# A minibinder against a TP901-1 family phage major tail protein

Target, a phage major tail protein of the TP901-1 family: MSVKLGLDAKLYRNTGNYAAPNWQEMKNVKDLTLAVEAGEADATTRGNAGWKATLATLKDGSIEFEMVWDTADAGFTAIRTAFFGNAPIEFAVLDGDKATTGTQGLRASMAITKFSRNEPLEEAITVSVTAKPTYSDHAPEWMVVP

Starting binder, 80 residues long: SEEEEKEVRKEAKELIKRSEELYKRLKEDGTEEEVEEAKEFIEMAKKEAKTDYKSARFLAHISVFMIKILLKRVEKRKAQ

Co-folded model of the target and the binder:
Amino acid sequence: MSVKLGLDAKLYRNTGNYAAPNWQEMKNVKDLTLAVEAGEADATTRGNAGWKATLATLKDGSIEFEMVWDTADAGFTAIRTAFFGNAPIEFAVLDGDKATTGTQGLRASMAITKFSRNEPLEEAITVSVTAKPTYSDHAPEWMVVP
Amino acid sequence: SEEEEKEVRKEAKELIKRSEELYKRLKEDGTEEEVEEAKEFIEMAKKEAKTDYKSARFLAHISVFMIKILLKRVEKRKAQ
Repeated sequence: MSVKLGLDAKLYRNTGNYAAPNWQEMKNVKDLTLAVEAGEADATTRGNAGWKATLATLKDGSIEFEMVWDTADAGFTAIRTAFFGNAPIEFAVLDGDKATTGTQGLRASMAITKFSRNEPLEEAITVSVTAKPTYSDHAPEWMVVP
Repeated sequence: SEEEEKEVRKEAKELIKRSEELYKRLKEDGTEEEVEEAKEFIEMAKKEAKTDYKSARFLAHISVFMIKILLKRVEKRKAQ
């Protein structure tokens, strides 16, 4: 079961560490979408002892967005480096400004799993990006600005 | 621990209830598509609450977040 919703939200990347984050807004992005996929039940029966029905794990909120191809943009460079280097980026998807008390949203370490260049005729070059939660010492969490 | 699971279960249930309250407001003025999307998020959280309260708490947070976004769209349309 999966659901997608386009967001009217702000995307930040963390250029600091977990304990002392430094949130930088991804300003050259558009069509930010949150995709949520609930796991599926998977019943596997085998003759071996110890096999049992496997419930699919929850696929937590992945994000999708379009980004301008701009090699001078720090946000673009960070995404490209993370994708080709298989390195995570911590993102915050917030319903407001990072400095406003009460702003809240999803905070998660993510892998860039799609980095697909689009070359439309007579238009600016863009990149379609997908980021999915990945292994981290800190699980995805709900963030509230104090 | 059993104490931690009880607290997570409580949080998930409270957040699901909050999402349902916001959903009622959305039903009054939202489009058919917006209302159905919100319902799907809530149902996802409720389904997970049967087997995994940590996942349910997380989905319930997402549900509340998404419905608030939808309500802001409704308010923006009405102010035009």

The site was a largely nonpolar surface built from strands and loops. In the starting design, binder helix 2 lay against target V3, L5, V36 and A38. Helix 3 stretched from target L106, P140 and W142 across to L5, L7 and L34, and its K72 and R73 hydrogen-bonded to the target backbone at D95 and G6, respectively.

All structures and binding changes described here were computed, not measured in the lab. Each trial mutated the best design so far, called the parent, and was compared with it.

## Trial 1: F58K+R73T

Binder F58 rested against target L106 and P140, while R73, farther along helix 3, hydrogen-bonded to the backbone of target G6. Predicted affinity with F58K+R73T declined from that of the parent.

The variant could not be placed reliably on the target. Putting a charge on a nonpolar patch and removing a long hydrogen-bond donor were both plausible costs, but the trial could not separate them. Neither mutation was kept.

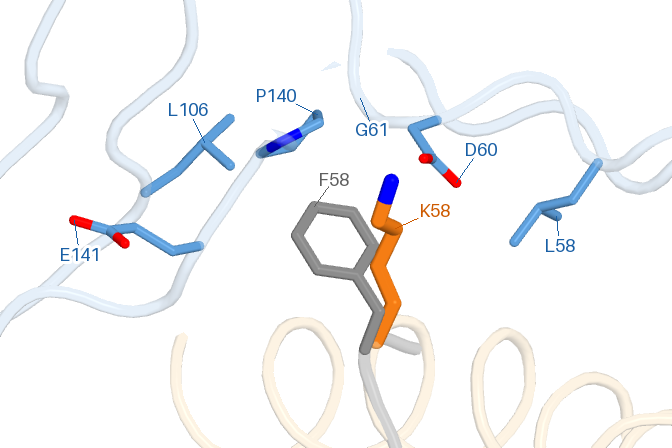
F58K is laid onto the parent's pose near target L58, L106 and P140, with the old side chain gray, the new one orange and target residues blue. These views use one predicted model apiece and draw its polar contacts as dashes; the description keeps to bonds found in a majority of the models.

## Trial 2: M66P

Binder M66, in helix 3, sat among target L5, L7 and L34. M66P was predicted to make the design bind worse, and it was dropped.

No dependable bound arrangement emerged. Proline lacks the backbone NH that a helix needs and has little of methionine's reach, so it probably disturbed both the helix and its fit against the leucines.

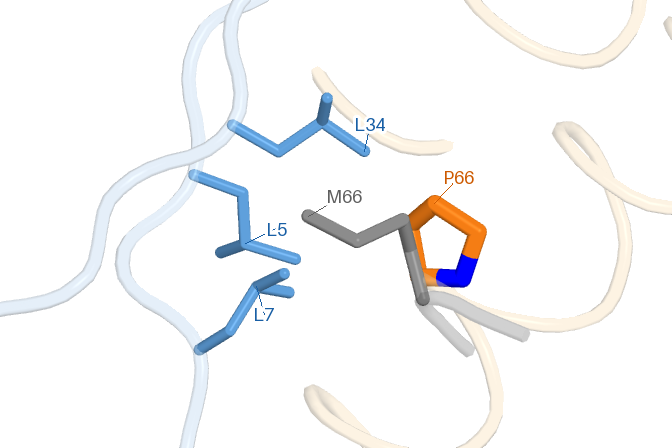
M66P is shown with target L5, L7 and L34.

## Trial 3: F65R

The ring of binder F65, in helix 3, touched target V93, L94, D95, G105 and W142. Grafting F65R onto the parent loosened its modelled grip, so F65 stayed.

The binder's position became uncertain. Although target D95 might have seemed a partner for arginine, the result suggested that this mostly nonpolar pocket suited an uncharged ring better.

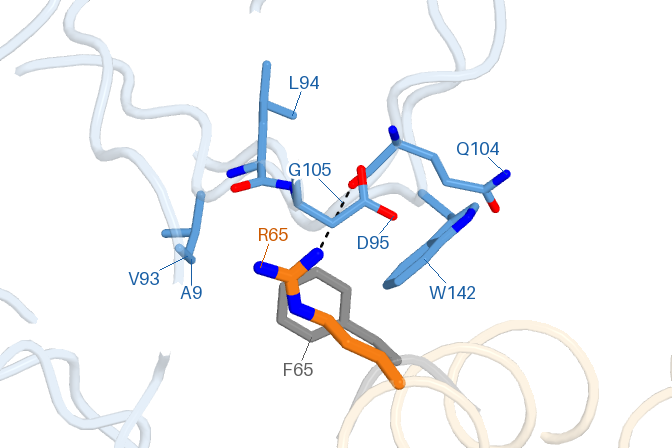
F65R is shown with target V93, L94, D95, G105 and W142.

## Trial 4: F65W+M66K

Binder F65 lay between target W142 and the V93 to D95 stretch, and its neighbor M66 met target L5, L7 and L34. The binder carrying F65W+M66K underperformed the parent in predicted binding and was set aside.

Again, there was no trustworthy complex to inspect. Tryptophan may have been too bulky, or lysine too costly to bury among leucines, but neither mutation was tried alone.

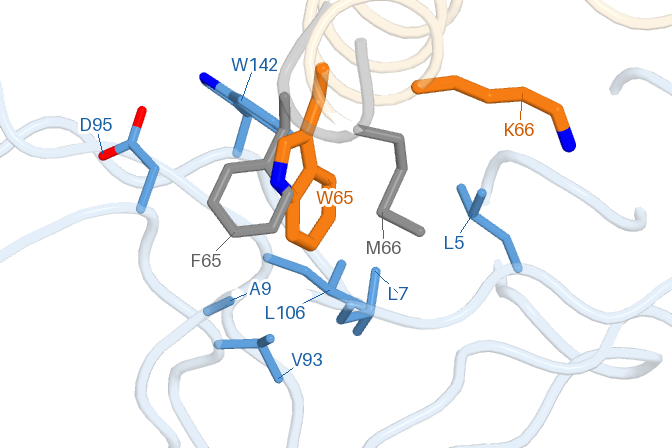
F65W+M66K is shown with target L5, L7, V93, D95 and W142.

## Trial 5: E37K+L59M

Binder E37, in helix 2, only grazed target K4 and L5, and L59, in helix 3, scarcely reached target V36. When the binder took on E37K+L59M, its predicted engagement was enhanced, and this variant became the parent.

K37 lay against target V3 and hydrogen-bonded to the backbone of K4, while M59 settled onto target V36. Binder F58 also gained contact with target L58, although I62 lost its packing against target V36 and K72 lost its bond to target D95. Lysine can donate a hydrogen bond where glutamate cannot, and methionine reaches farther than leucine, so either or both could have helped.

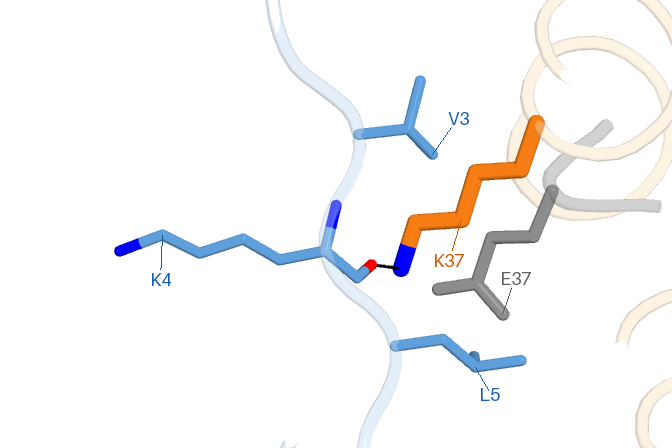
E37K is shown with target V3, K4 and L5.

## Trial 6: T51I

Binder T51, in helix 2, had no consistent contact with the target. In predicted binding, the T51I variant was essentially unchanged, and it was not adopted.

Isoleucine merely brushed target R46, probably burying too little surface to matter.

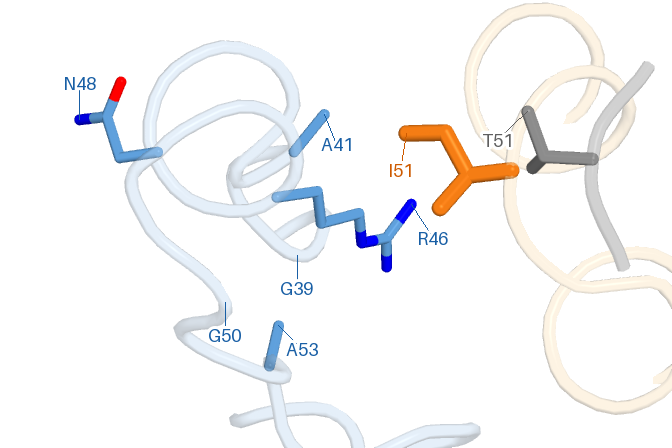
T51I is shown with target A41, R46, N48 and A53.

## Trial 7: K39E

Binder K39, also in helix 2, made no lasting target contact. Computed affinity with K39E showed little departure from the parent, which was retained.

E39 likewise stayed clear of the target. Elsewhere, binder I62 gained packing against target W142, and binder K47 lost a salt bridge to target E40. The charge reversal was probably tolerated because it lay outside the interface.

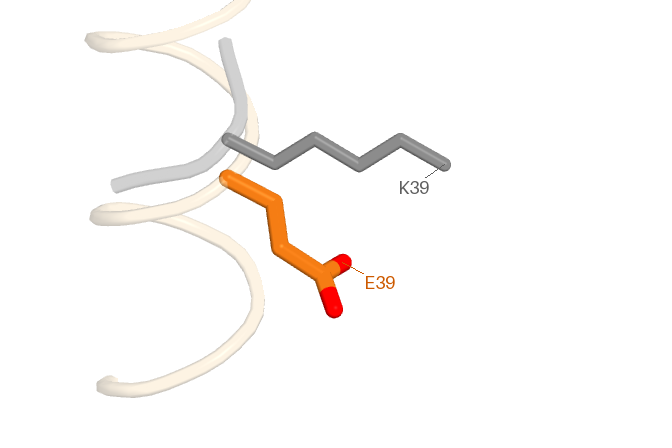
K39E is shown with no target residue near enough to be drawn.

## Trial 8: F58L

In this parent, binder F58 contacted target L58, L106, P140, E141 and W142. F58L was predicted to make the design bind better, and it was carried forward.

The new leucine kept those partners except target L58, and the salt bridge from binder K47 to target E40 disappeared. These losses did not explain the gain, though a smaller nonpolar side chain may have fitted more comfortably.

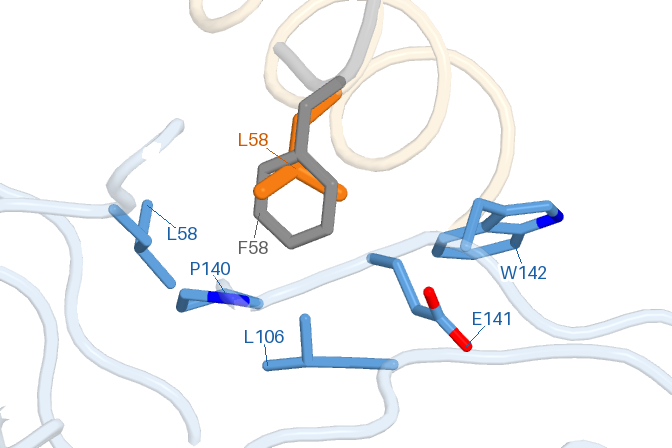
F58L is shown with target L58, L106, P140, E141 and W142.

## Trial 9: H61L

Binder H61, in helix 3, both leaned on target W142 and hydrogen-bonded to it. Introducing H61L greatly loosened the parent's predicted grip, and the mutation was discarded.

Leucine still touched target W142 but could not form the hydrogen bond. Binder I62 gained packing against target V36, while K37 lost its packing against target V3. Nonpolar contact alone seemed insufficient at position 61.

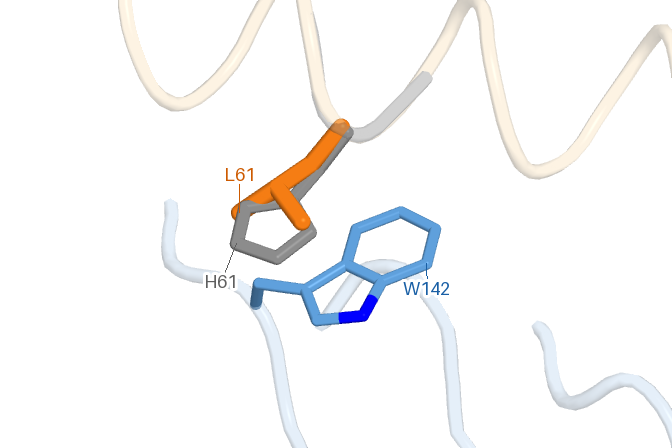
H61L is shown beside target W142.

## Trial 10: H61Q

The parent still had H61 packed against and hydrogen-bonded to target W142. The binder carrying H61Q fell short of the parent in modelled binding, so histidine stayed.

Glutamine touched target W142 without forming the hydrogen bond, and binder K47 regained its salt bridge to target E40. Together with H61L, this suggested that position 61 needed a precisely placed polar group, which histidine's rigid ring supplied.

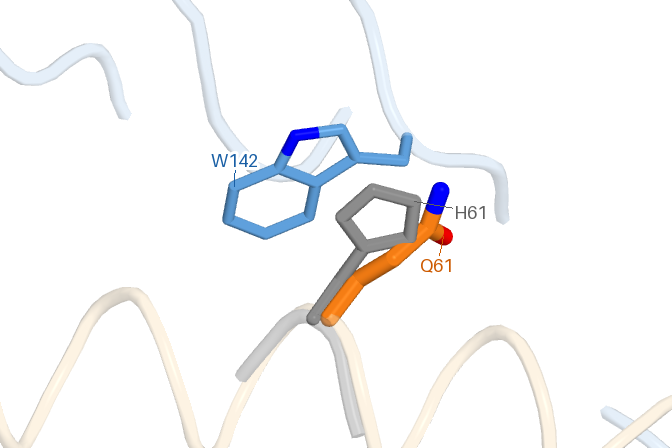
H61Q is shown beside target W142.

## Trial 11: K37W

Binder K37 lay along target V3 and bonded to the backbone of target K4. With K37W, the binder's expected engagement was impaired, and lysine was retained.

Tryptophan covered target V3 and L5 but made no backbone bond. Binder M44 also lost packing against target S2 and V3, as did M59 against target V36. The large ring may have displaced its neighbors in addition to giving up a polar anchor.

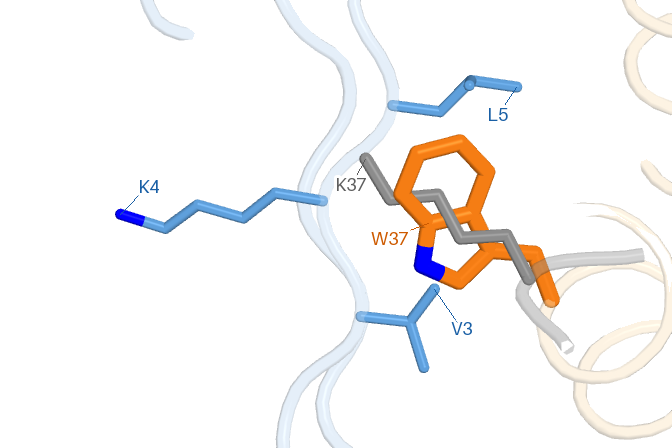
K37W is shown with target V3, K4 and L5.

## Trial 12: L58E

Binder L58 nestled against target L106, P140, E141 and W142. In computed binding, the L58E variant was severely impaired, and it went no further.

Glutamate hydrogen-bonded to the backbone of target W142 but gave up leucine's packing, and binder M44 lost contact with target S2. The new bond probably could not repay both the lost packing and the cost of stripping water from a carboxylate.

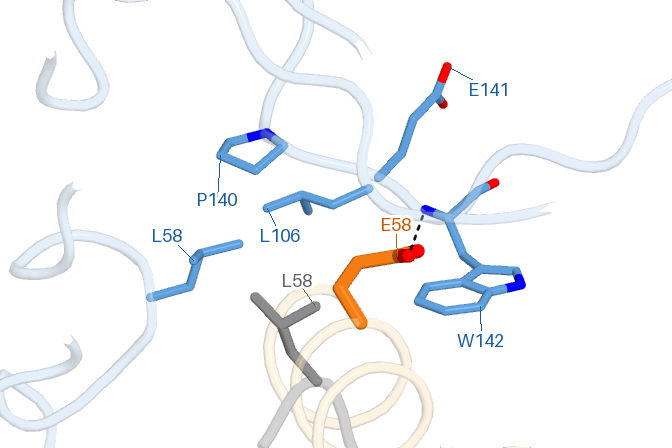
L58E is shown with target L58, L106, P140, E141 and W142.

## Trial 13: I62F

Binder I62, in helix 3, made only glancing contact with target L34, V36, L58 and W142. Predicted affinity with I62F fell below that of the parent, so isoleucine remained.

The ring pressed against target L34, L58, L106 and W142, while binder F41 lost its packing against target V36. Extra bulk here may have propped the interface apart elsewhere, outweighing the closer local contact.

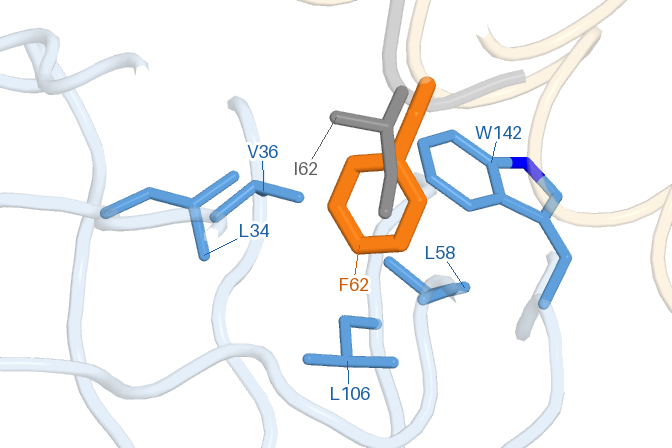
I62F is shown with target L34, V36, L58, L106 and W142.

## Trial 14: L70Y

Binder L70, late in helix 3, rested on target L5. Grafting L70Y onto the parent sharply weakened its predicted grip, and the mutation was dropped.

Tyrosine still met target L5, but binder M44 lost contact with target S2, and binder I69 with target L7. The longer, hydroxyl-bearing ring may have unsettled the fit along the target's N-terminal segment.

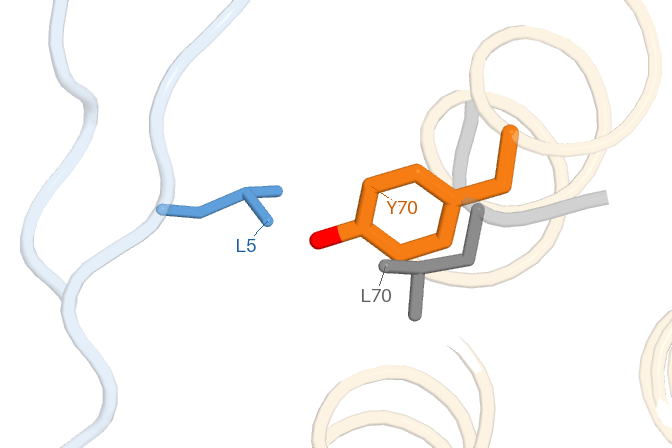
L70Y is shown beside target L5.

## Trial 15: F41L

Binder F41, in helix 2, touched target V3, L5 and V36. The binder carrying F41L far outperformed the parent in predicted binding and replaced it.

Leucine packed only against target V3. Binder M66 also lost contact with target L7, and R73 lost a salt bridge to target D8. The contacts did not account for the improvement, although relief of crowding was one possibility.

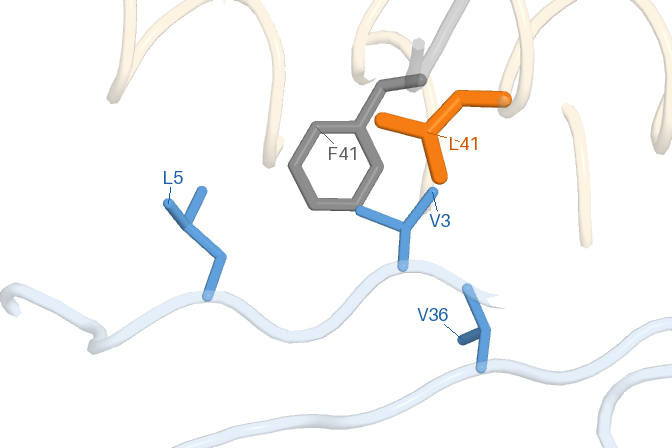
F41L is shown with target V3, L5 and V36.

## Trial 16: L41F+L58R

Binder L41 now touched target V3, and binder L58 met target L58, P140, E141 and W142. L41F+L58R was predicted to make the design bind far worse, and the parent stood.

No reliable placement was found. L41F undid the preceding gain, but the earlier parent with F41 had still formed a defined complex. Its only difference from this variant was L58R, suggesting that arginine also suited this patch poorly.

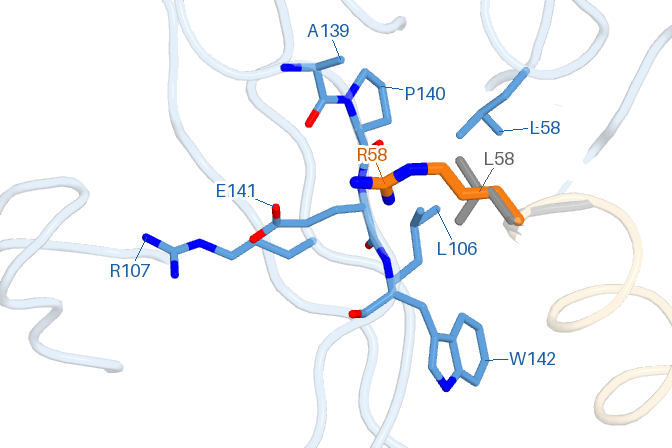
L58R is laid onto the parent's pose near target L58, L106, P140, E141 and W142.

## The final design

The best design came from trial 15 and carried E37K+F41L+F58L+L59M. It was predicted to bind far better than the start, with a confidently modelled interface.

Final binder: SEEEEKEVRKEAKELIKRSEELYKRLKEDGTEEEVEKAKELIEMAKKEAKTDYKSARLMAHISVFMIKILLKRVEKRKAQ

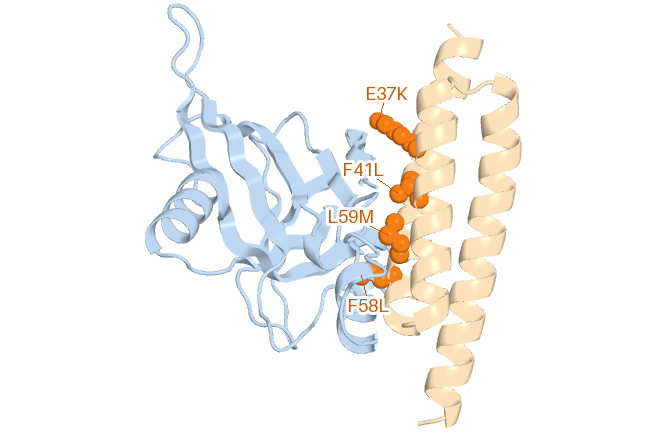
The final complex is shown with the target pale blue, the binder pale orange and the side chains changed by E37K+F41L+F58L+L59M as orange spheres.

## What this target wants from a binder

The predictions favored medium-sized nonpolar side chains supported by well-placed hydrogen bonds. Leucine beat phenylalanine at binder position 41, facing target V3, and at position 58, facing target P140 to W142. Binder I62 and L70 likewise fared better than their aromatic replacements. Binder F65 and M66 remained central to the packing against target L5, L7, L34 and W142, with M44 covering target V3, V36 and A38.

Among polar contacts, the predictions favored binder H61 bonding to target W142 and K37 bonding to the backbone of target K4. Binder M59 on target V36 and R73 on the backbone of target G6 also belonged to the final interface, though neither was tested alone.

The predictions argued against charge at binder position 58, arginine at 65, proline at 66 and large aromatic rings at 37, 41, 62 and 70. Mutations at the peripheral positions 39 and 51 made little difference. On this surface, a side chain that fitted appeared to matter more than one that touched more of the target.